User: What surface does this minibinder cover on its target, a bacterial R3H domain-containing protein?

Target: MQEQILEIARKFFTLMGVALEDVIVECQDEKKAIYLVHVKTPDSKILIGIHGQTLEMTKHLLTRILEKTLDTSLLIHLEVNDYLQAKDEKFYRYLESRIAYAMRSGEEISLPNLTSYDRKKAHGYISDKKIEGFKTFSVGEGKDRELHLVYTGPKIESRQDHTSAPVARKVTATIDDDGIGI

Starting binder: TEEEIEDLLEGYNSDDDASEFFISAIDIVEDAGEEERERFAEAARELMREYEDNPGFNFILRMLLVAVEFRF

In silico complex, binder last:
Amino acid sequence: MQEQILEIARKFFTLMGVALEDVIVECQDEKKAIYLVHVKTPDSKILIGIHGQTLEMTKHLLTRILEKTLDTSLLIHLEVNDYLQAKDEKFYRYLESRIAYAMRSGEEISLPNLTSYDRKKAHGYISDKKIEGFKTFSVGEGKDRELHLVYTGPKIESRQDHTSAPVARKVTATIDDDGIGI
Amino acid sequence: TEEEIEDLLEGYNSDDDASEFFISAIDIVEDAGEEERERFAEAARELMREYEDNPGFNFILRMLLVAVEFRF
């Protein structure tokens, strides 16, 4: 089954004019017929599209072609240059950096330009770490709503006086997040 | 059904949820007869020429052509 999926997927992407560096098929659940198709390509931008919409469309069409050709029902996860995985890993690495800073400095940190979904993922990720004295909350409304991180652990001695630095992060930290979203 | 396919292509261009329009178009193509598929393919090729300067939209139209020519 995996070899047949691989052959069909290679033909499909070749017909679409996508330069293939590699295609790998991995069975994630043989009983449920769940397969992961990894595509390595220099043409990733056009294949992914805005907000991954083209990637979703590509997955759908490839799935329909596979189901018809193989006369079976299956579920395909499509990954291009590890786009979805790298996006999540960069986000969590960013969070880890911010968590560490908050714990070292005792400063309240503001994380702007996150979607409601991103803020929920961040809340869950930080909550799962079970750090005593670490709190997260959202401040603001609509598109200006920001996630705030505060650590009030007992060993913070450099707590902020009234002259505490503002949230001194440069906008560049949020711009790095844009780099993943493109 | 031919008219429905053309209406879906127009709907995509007006841009609500591109994924849903694409999925619906694939379902229609699967059920279409040979003549209907050929007319759909010609409409898609014409749109590809019209939107030559939009590589993203052209890629999506090409996927529709592949679906038509695949013969589900």

Expert: It covers a largely helical, hydrophobic patch that includes target F12, M16, I46, L47, M57, L61 and I65, bordered by H60, R64 and K68. The binder meets it mainly with helices 2 and 4 and its C-terminal tail. All structures and binding outcomes here come from computation, not measurement.

User: What does S19V do in binder helix 2?

Expert: It is predicted to boost binding. Serine only grazes target Q53, E56 and M57, whereas valine packs against them, and binder P55 gains contact with target I46. Valine's methyl groups probably suit the methionine and the carbon stems of its polar neighbors. This design becomes the running best.

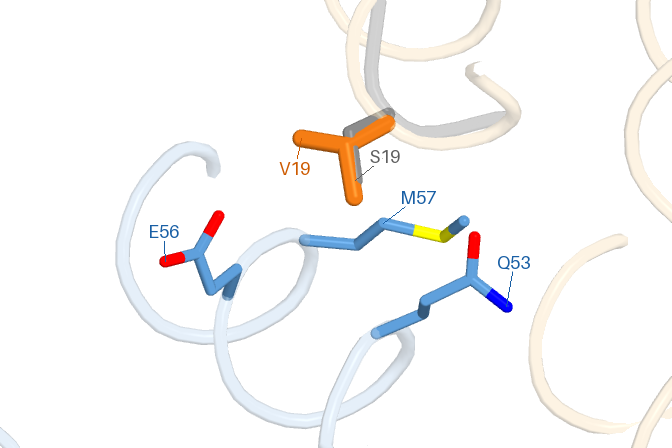
S19V beside target Q53, E56 and M57, with the old side chain gray, the new one orange and target residues blue. Here and below, any dashes link polar atoms that lie close in one sampled model; the discussion ignores those that don't recur across predictions.

User: What about Y12K+F59Y+F70Y?

Expert: Predicted binding is reduced, so the running best stands. Binder F59 sits among target M16, V18, I46, L47 and T54, and tyrosine there loses V18. At position 70, tyrosine keeps target I65 but loses K68. Binder K12 merely trades a faint touch on target I50 for one on M57. A hydroxyl may fit poorly in the greasy site around 59, but no replacement is tested alone.

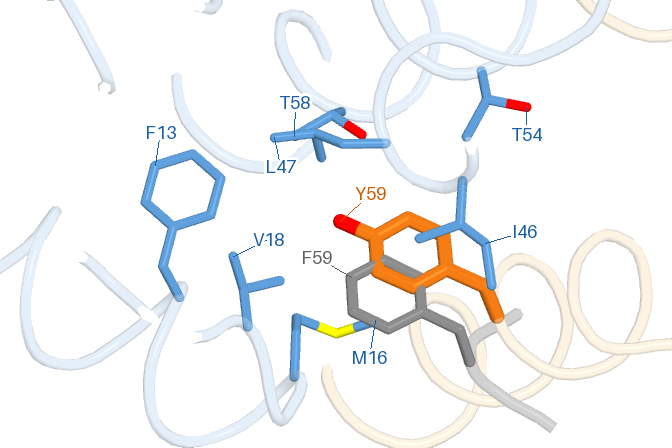
F59Y among target M16, V18, I46, L47 and T54.

User: How does Y12F+I60M fare?

Expert: This pair is predicted to diminish binding and is dropped. Binder position 12 loses its light touch on target I50, while methionine at 60 rests on target M57 as isoleucine does. Elsewhere, binder P55 leaves target I46, and F70 exchanges target K68 for L15. Either replacement could be responsible.

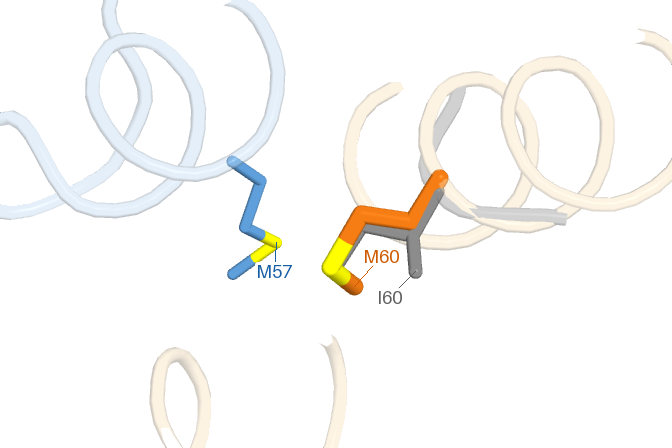
I60M beside target M57, with the old binder overlaid on the new pose.

User: And I60W by itself?

Expert: Predicted binding is reduced relative to the running best, which stays. Tryptophan keeps target M57 and adds packing and a hydrogen bond with T54. However, binder F22 loses target L61, P55 loses I46, and F70 again swaps K68 for L15. The bulky ring seems to gain local contacts at the expense of the wider fit.

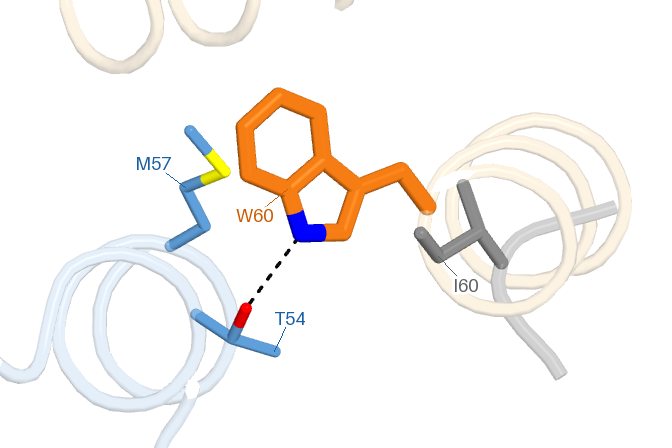
I60W beside target T54 and M57.

User: What happens with P55T+F70L in helix 4?

Expert: Predicted binding is greatly reduced, and the pair is discarded. In the running best, binder P55 lies against target I46, and F70 against I65 and K68. The new design has no reliable modelled placement, so its contacts cannot show which replacement does the damage.

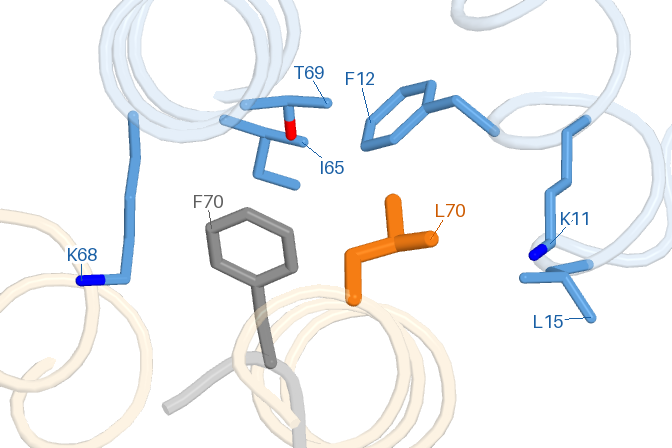
F70L near target F12, L15, I65 and K68.

User: What does V66L do in the same helix?

Expert: It is predicted to boost binding and joins the running best. Valine touches target F12, L15 and M16, while leucine touches F12 and M16, so the contacts alone do not explain the gain. Leucine may fill this hydrophobic space more snugly, and it generally favors helices more than valine does.

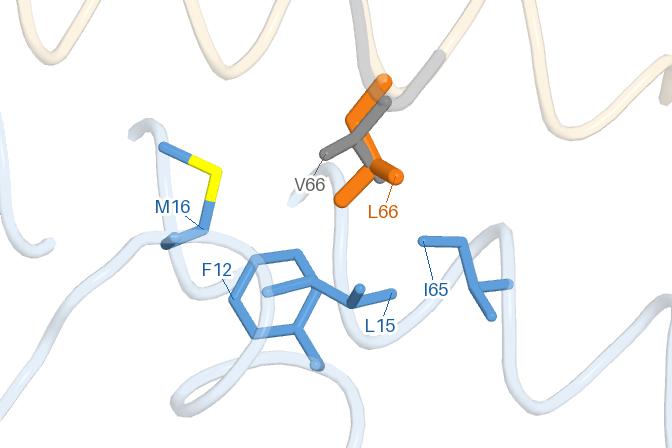
V66L beside target F12, L15, M16 and I65.

User: How about I26V+M63L?

Expert: Predicted binding is improved, and both replacements carry forward. Isoleucine at binder 26 leans on target H60, whereas valine only brushes H60, L61 and R64. Leucine at 63 retains methionine's partners, target M16, M57, T58 and L61, and binder L66 and A67 now reach L61 too. Helix 4 may settle closer, though the credit cannot be divided between the replacements.

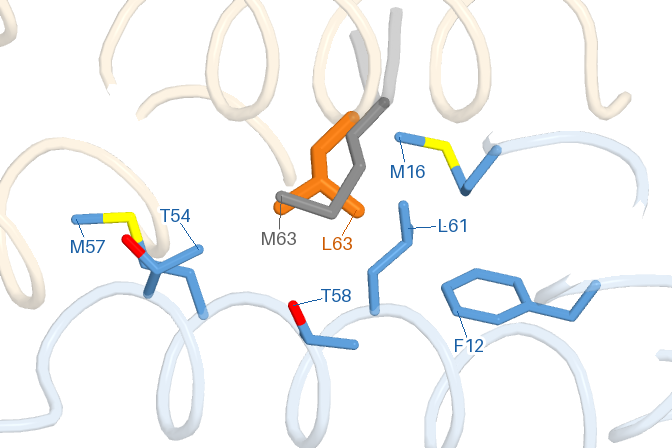
M63L among target M16, M57, T58 and L61.

User: What comes of D16L+L47G+R62K?

Expert: Together they are predicted to diminish binding sharply, so none is kept. Binder position 16 goes from no stable contact to skimming target Q53. Lysine at 62 preserves arginine's packing on target M16 and its hydrogen bond to that backbone, but loses the bond to the L15 backbone. Binder position 47 has no lasting target contact either way, yet glycine there could destabilize helix 3.

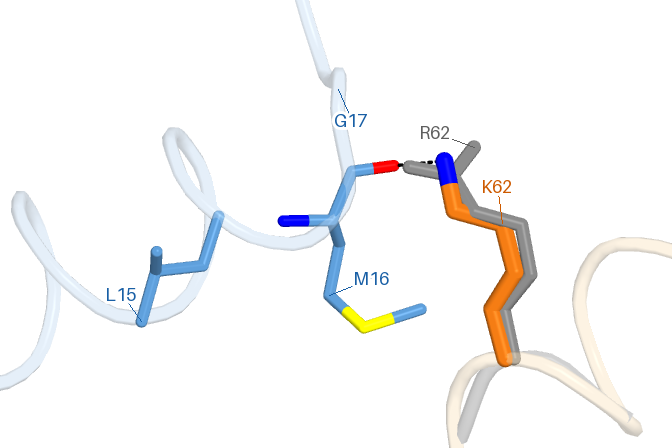
R62K beside target L15, M16 and G17.

User: And Y12V+F59L?

Expert: Predicted binding is reduced, leaving the running best in place. Binder Y12 by now rests on target I50, a contact valine loses. Leucine at 59 holds target M16, I46 and L47 but lets go of V18 and T54. Both smaller side chains cover less surface, so either may contribute.

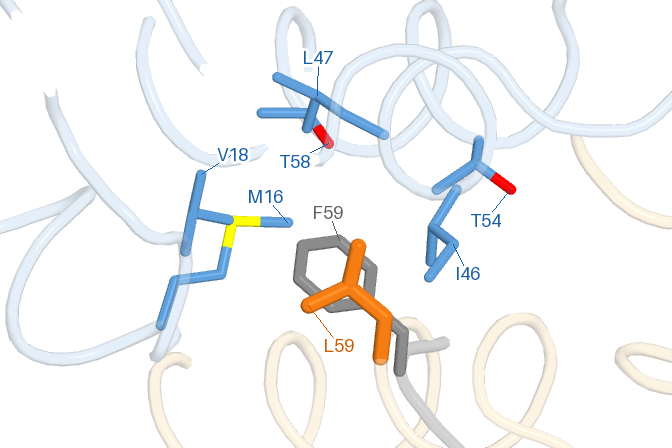
F59L among target M16, V18, I46, L47 and T54.

User: What does R62K+R71L+F72H do?

Expert: The combination is predicted to boost binding and becomes the running best. Binder R71 has no steady partner, but leucine there lies against target R64, I65 and K68. Histidine at 72 gives up phenylalanine's packing on target L61 and R64, while its backbone still hydrogen-bonds to K68. Binder K62 again bonds to the target backbone at M16 but not L15. Binder L66 and F70 gain target L15, while L66 and A67 lose L61, and F70 loses K68.

Leucine nestling against isoleucine and the long stems of arginine and lysine is a plausible source of the gain, though it is not isolated. R62K is evidently tolerable in this company.

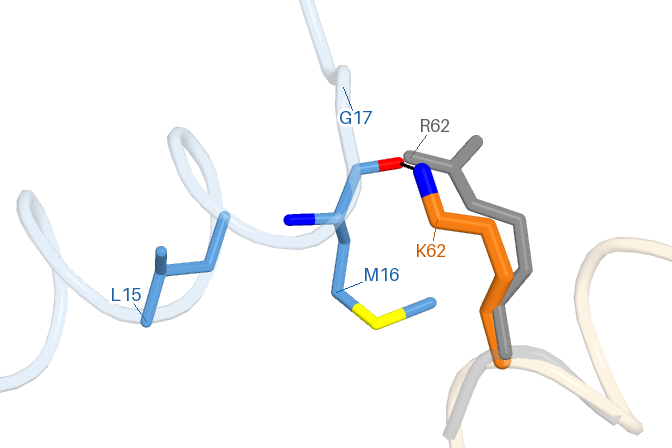
R62K next to target L15, M16 and G17.

User: What about L63V?

Expert: Predicted binding is steeply reduced, so leucine stays. Valine keeps target M16 and L61 but loses M57 and T58, and binder K62 loses its hydrogen bond to the M16 backbone. New contacts from binder A67 and L71 to target L61 do not compensate. Methionine and leucine both span this site, which suggests valine is too short.

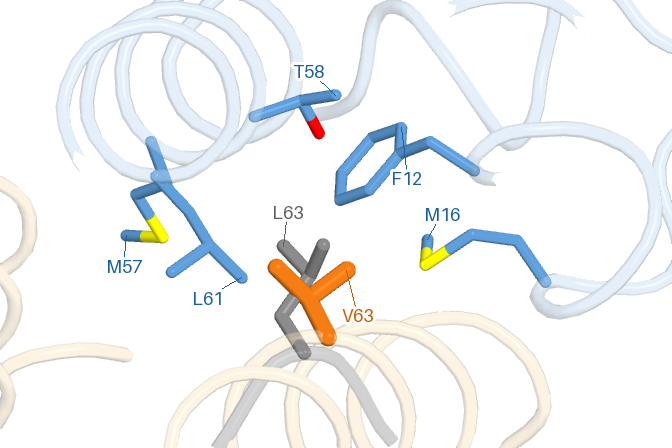
L63V among target M16, M57, T58 and L61.

User: How does D17P fare, in the loop before helix 2?

Expert: Predicted binding is essentially unchanged, and the replacement is not adopted. Neither aspartate nor proline holds a contact with the target. The binder's modelled placement shifts, but the loop appears to tolerate proline.

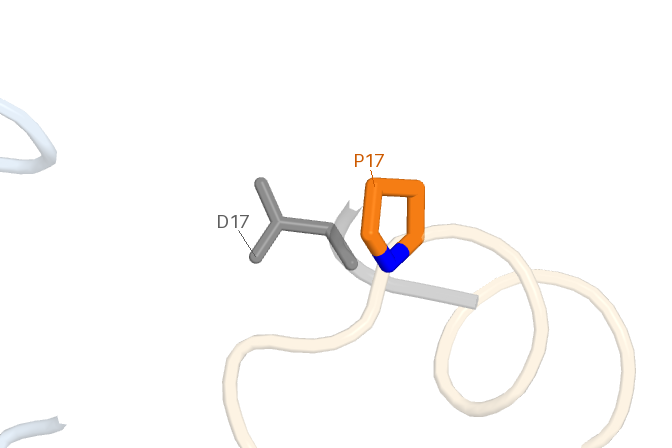
D17P, with no target residue near enough to draw.

User: What happens with D16L+E34P+E52R?

Expert: These are predicted to diminish binding and are set aside. None of these binder positions steadily touches the target before or after, so contacts offer no explanation. Proline in helix 3 or the loss of negative charge might matter. D16L also appears in an earlier design with reduced predicted binding, but never alone.

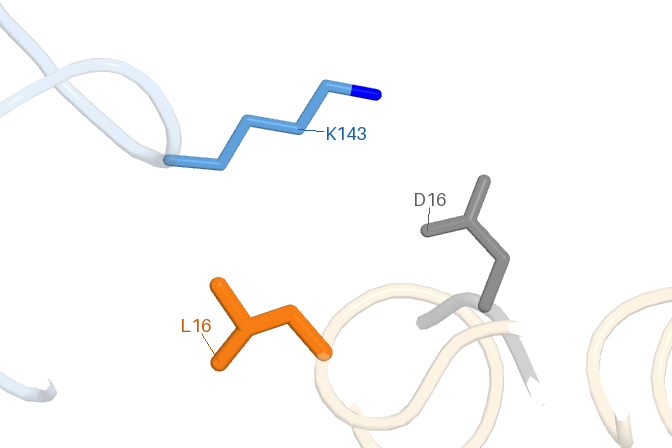
D16L with target K143, the old binder overlaid on the new pose.

User: And G33T, in the loop after helix 2?

Expert: Predicted binding is greatly reduced, so glycine remains. Neither residue makes a stable target contact. Glycine can adopt backbone angles that threonine strongly disfavors, so the replacement may distort the turn between the binder's helices.

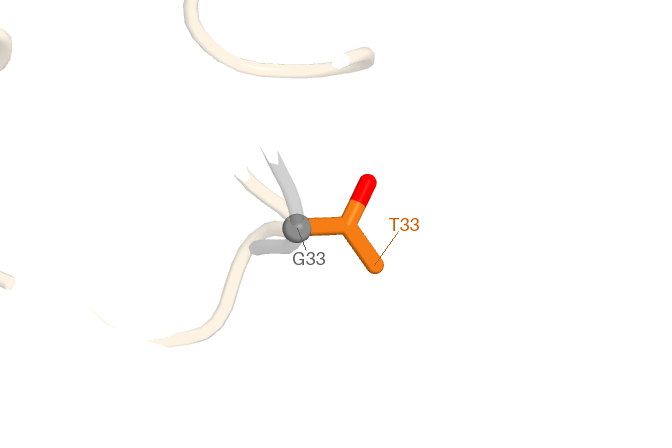
G33T, with the old binder overlaid on the new pose and no target residue near enough to draw.

User: What does I28Q+N58I do?

Expert: It leaves predicted binding about unchanged and is not carried forward. Neither position engages the target, before or after. Binder Y12 gains packing on target I50 and hydrogen bonds with I50 and Q53, while K62 loses its bond to the M16 backbone. These changes may offset each other.

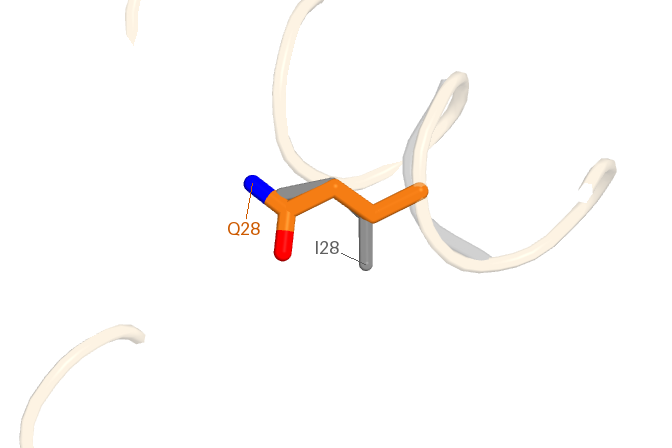
I28Q, with no target residue near enough to draw.

User: Which design is best overall?

Expert: It is the one carrying S19V+I26V+R62K+M63L+V66L+R71L+F72H. Its predicted binding is greatly improved over the start, and its interface is modelled with confidence.

Final binder: TEEEIEDLLEGYNSDDDAVEFFISAVDIVEDAGEEERERFAEAARELMREYEDNPGFNFILKLLLLAVEFLH

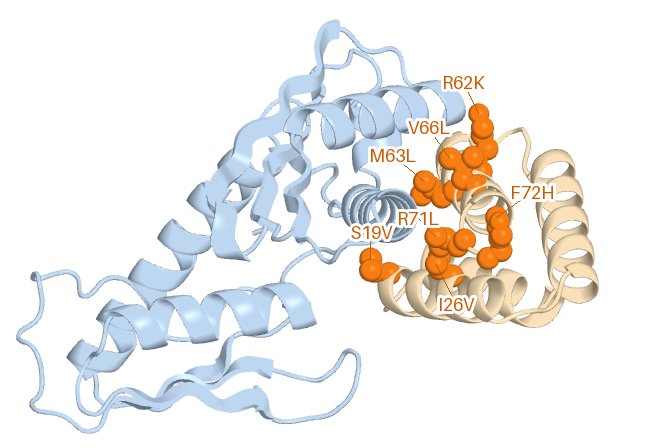
The final complex, with the target pale blue, the binder pale orange and side chains that differ from the start as orange spheres.

User: So what does this target want from a binder?

Expert: The predictions favor a close-fitting hydrophobic face on binder helix 4. F59 covers target M16, V18, I46, L47 and T54, and I60 meets M57. L63 spans M16, M57, T58 and L61, L66 covers F12, L15 and M16, and F70 lies on L15 and I65.

On helix 2, they favor a small nonpolar valine at 19 against target Q53, E56 and M57, with binder F22 on M57 and L61, and I23 on H60. At the rim, the best design pairs acidic D27 and E30 with target R64, hydrogen-bonds K62 to the M16 backbone, and lays L71 along R64, I65 and K68.

They argue against valine at binder 63, tryptophan at 60 and threonine in place of G33. Designs that alter F59 or F70 also show reduced predicted binding, though always alongside other replacements, so keeping those rings is the cautious choice.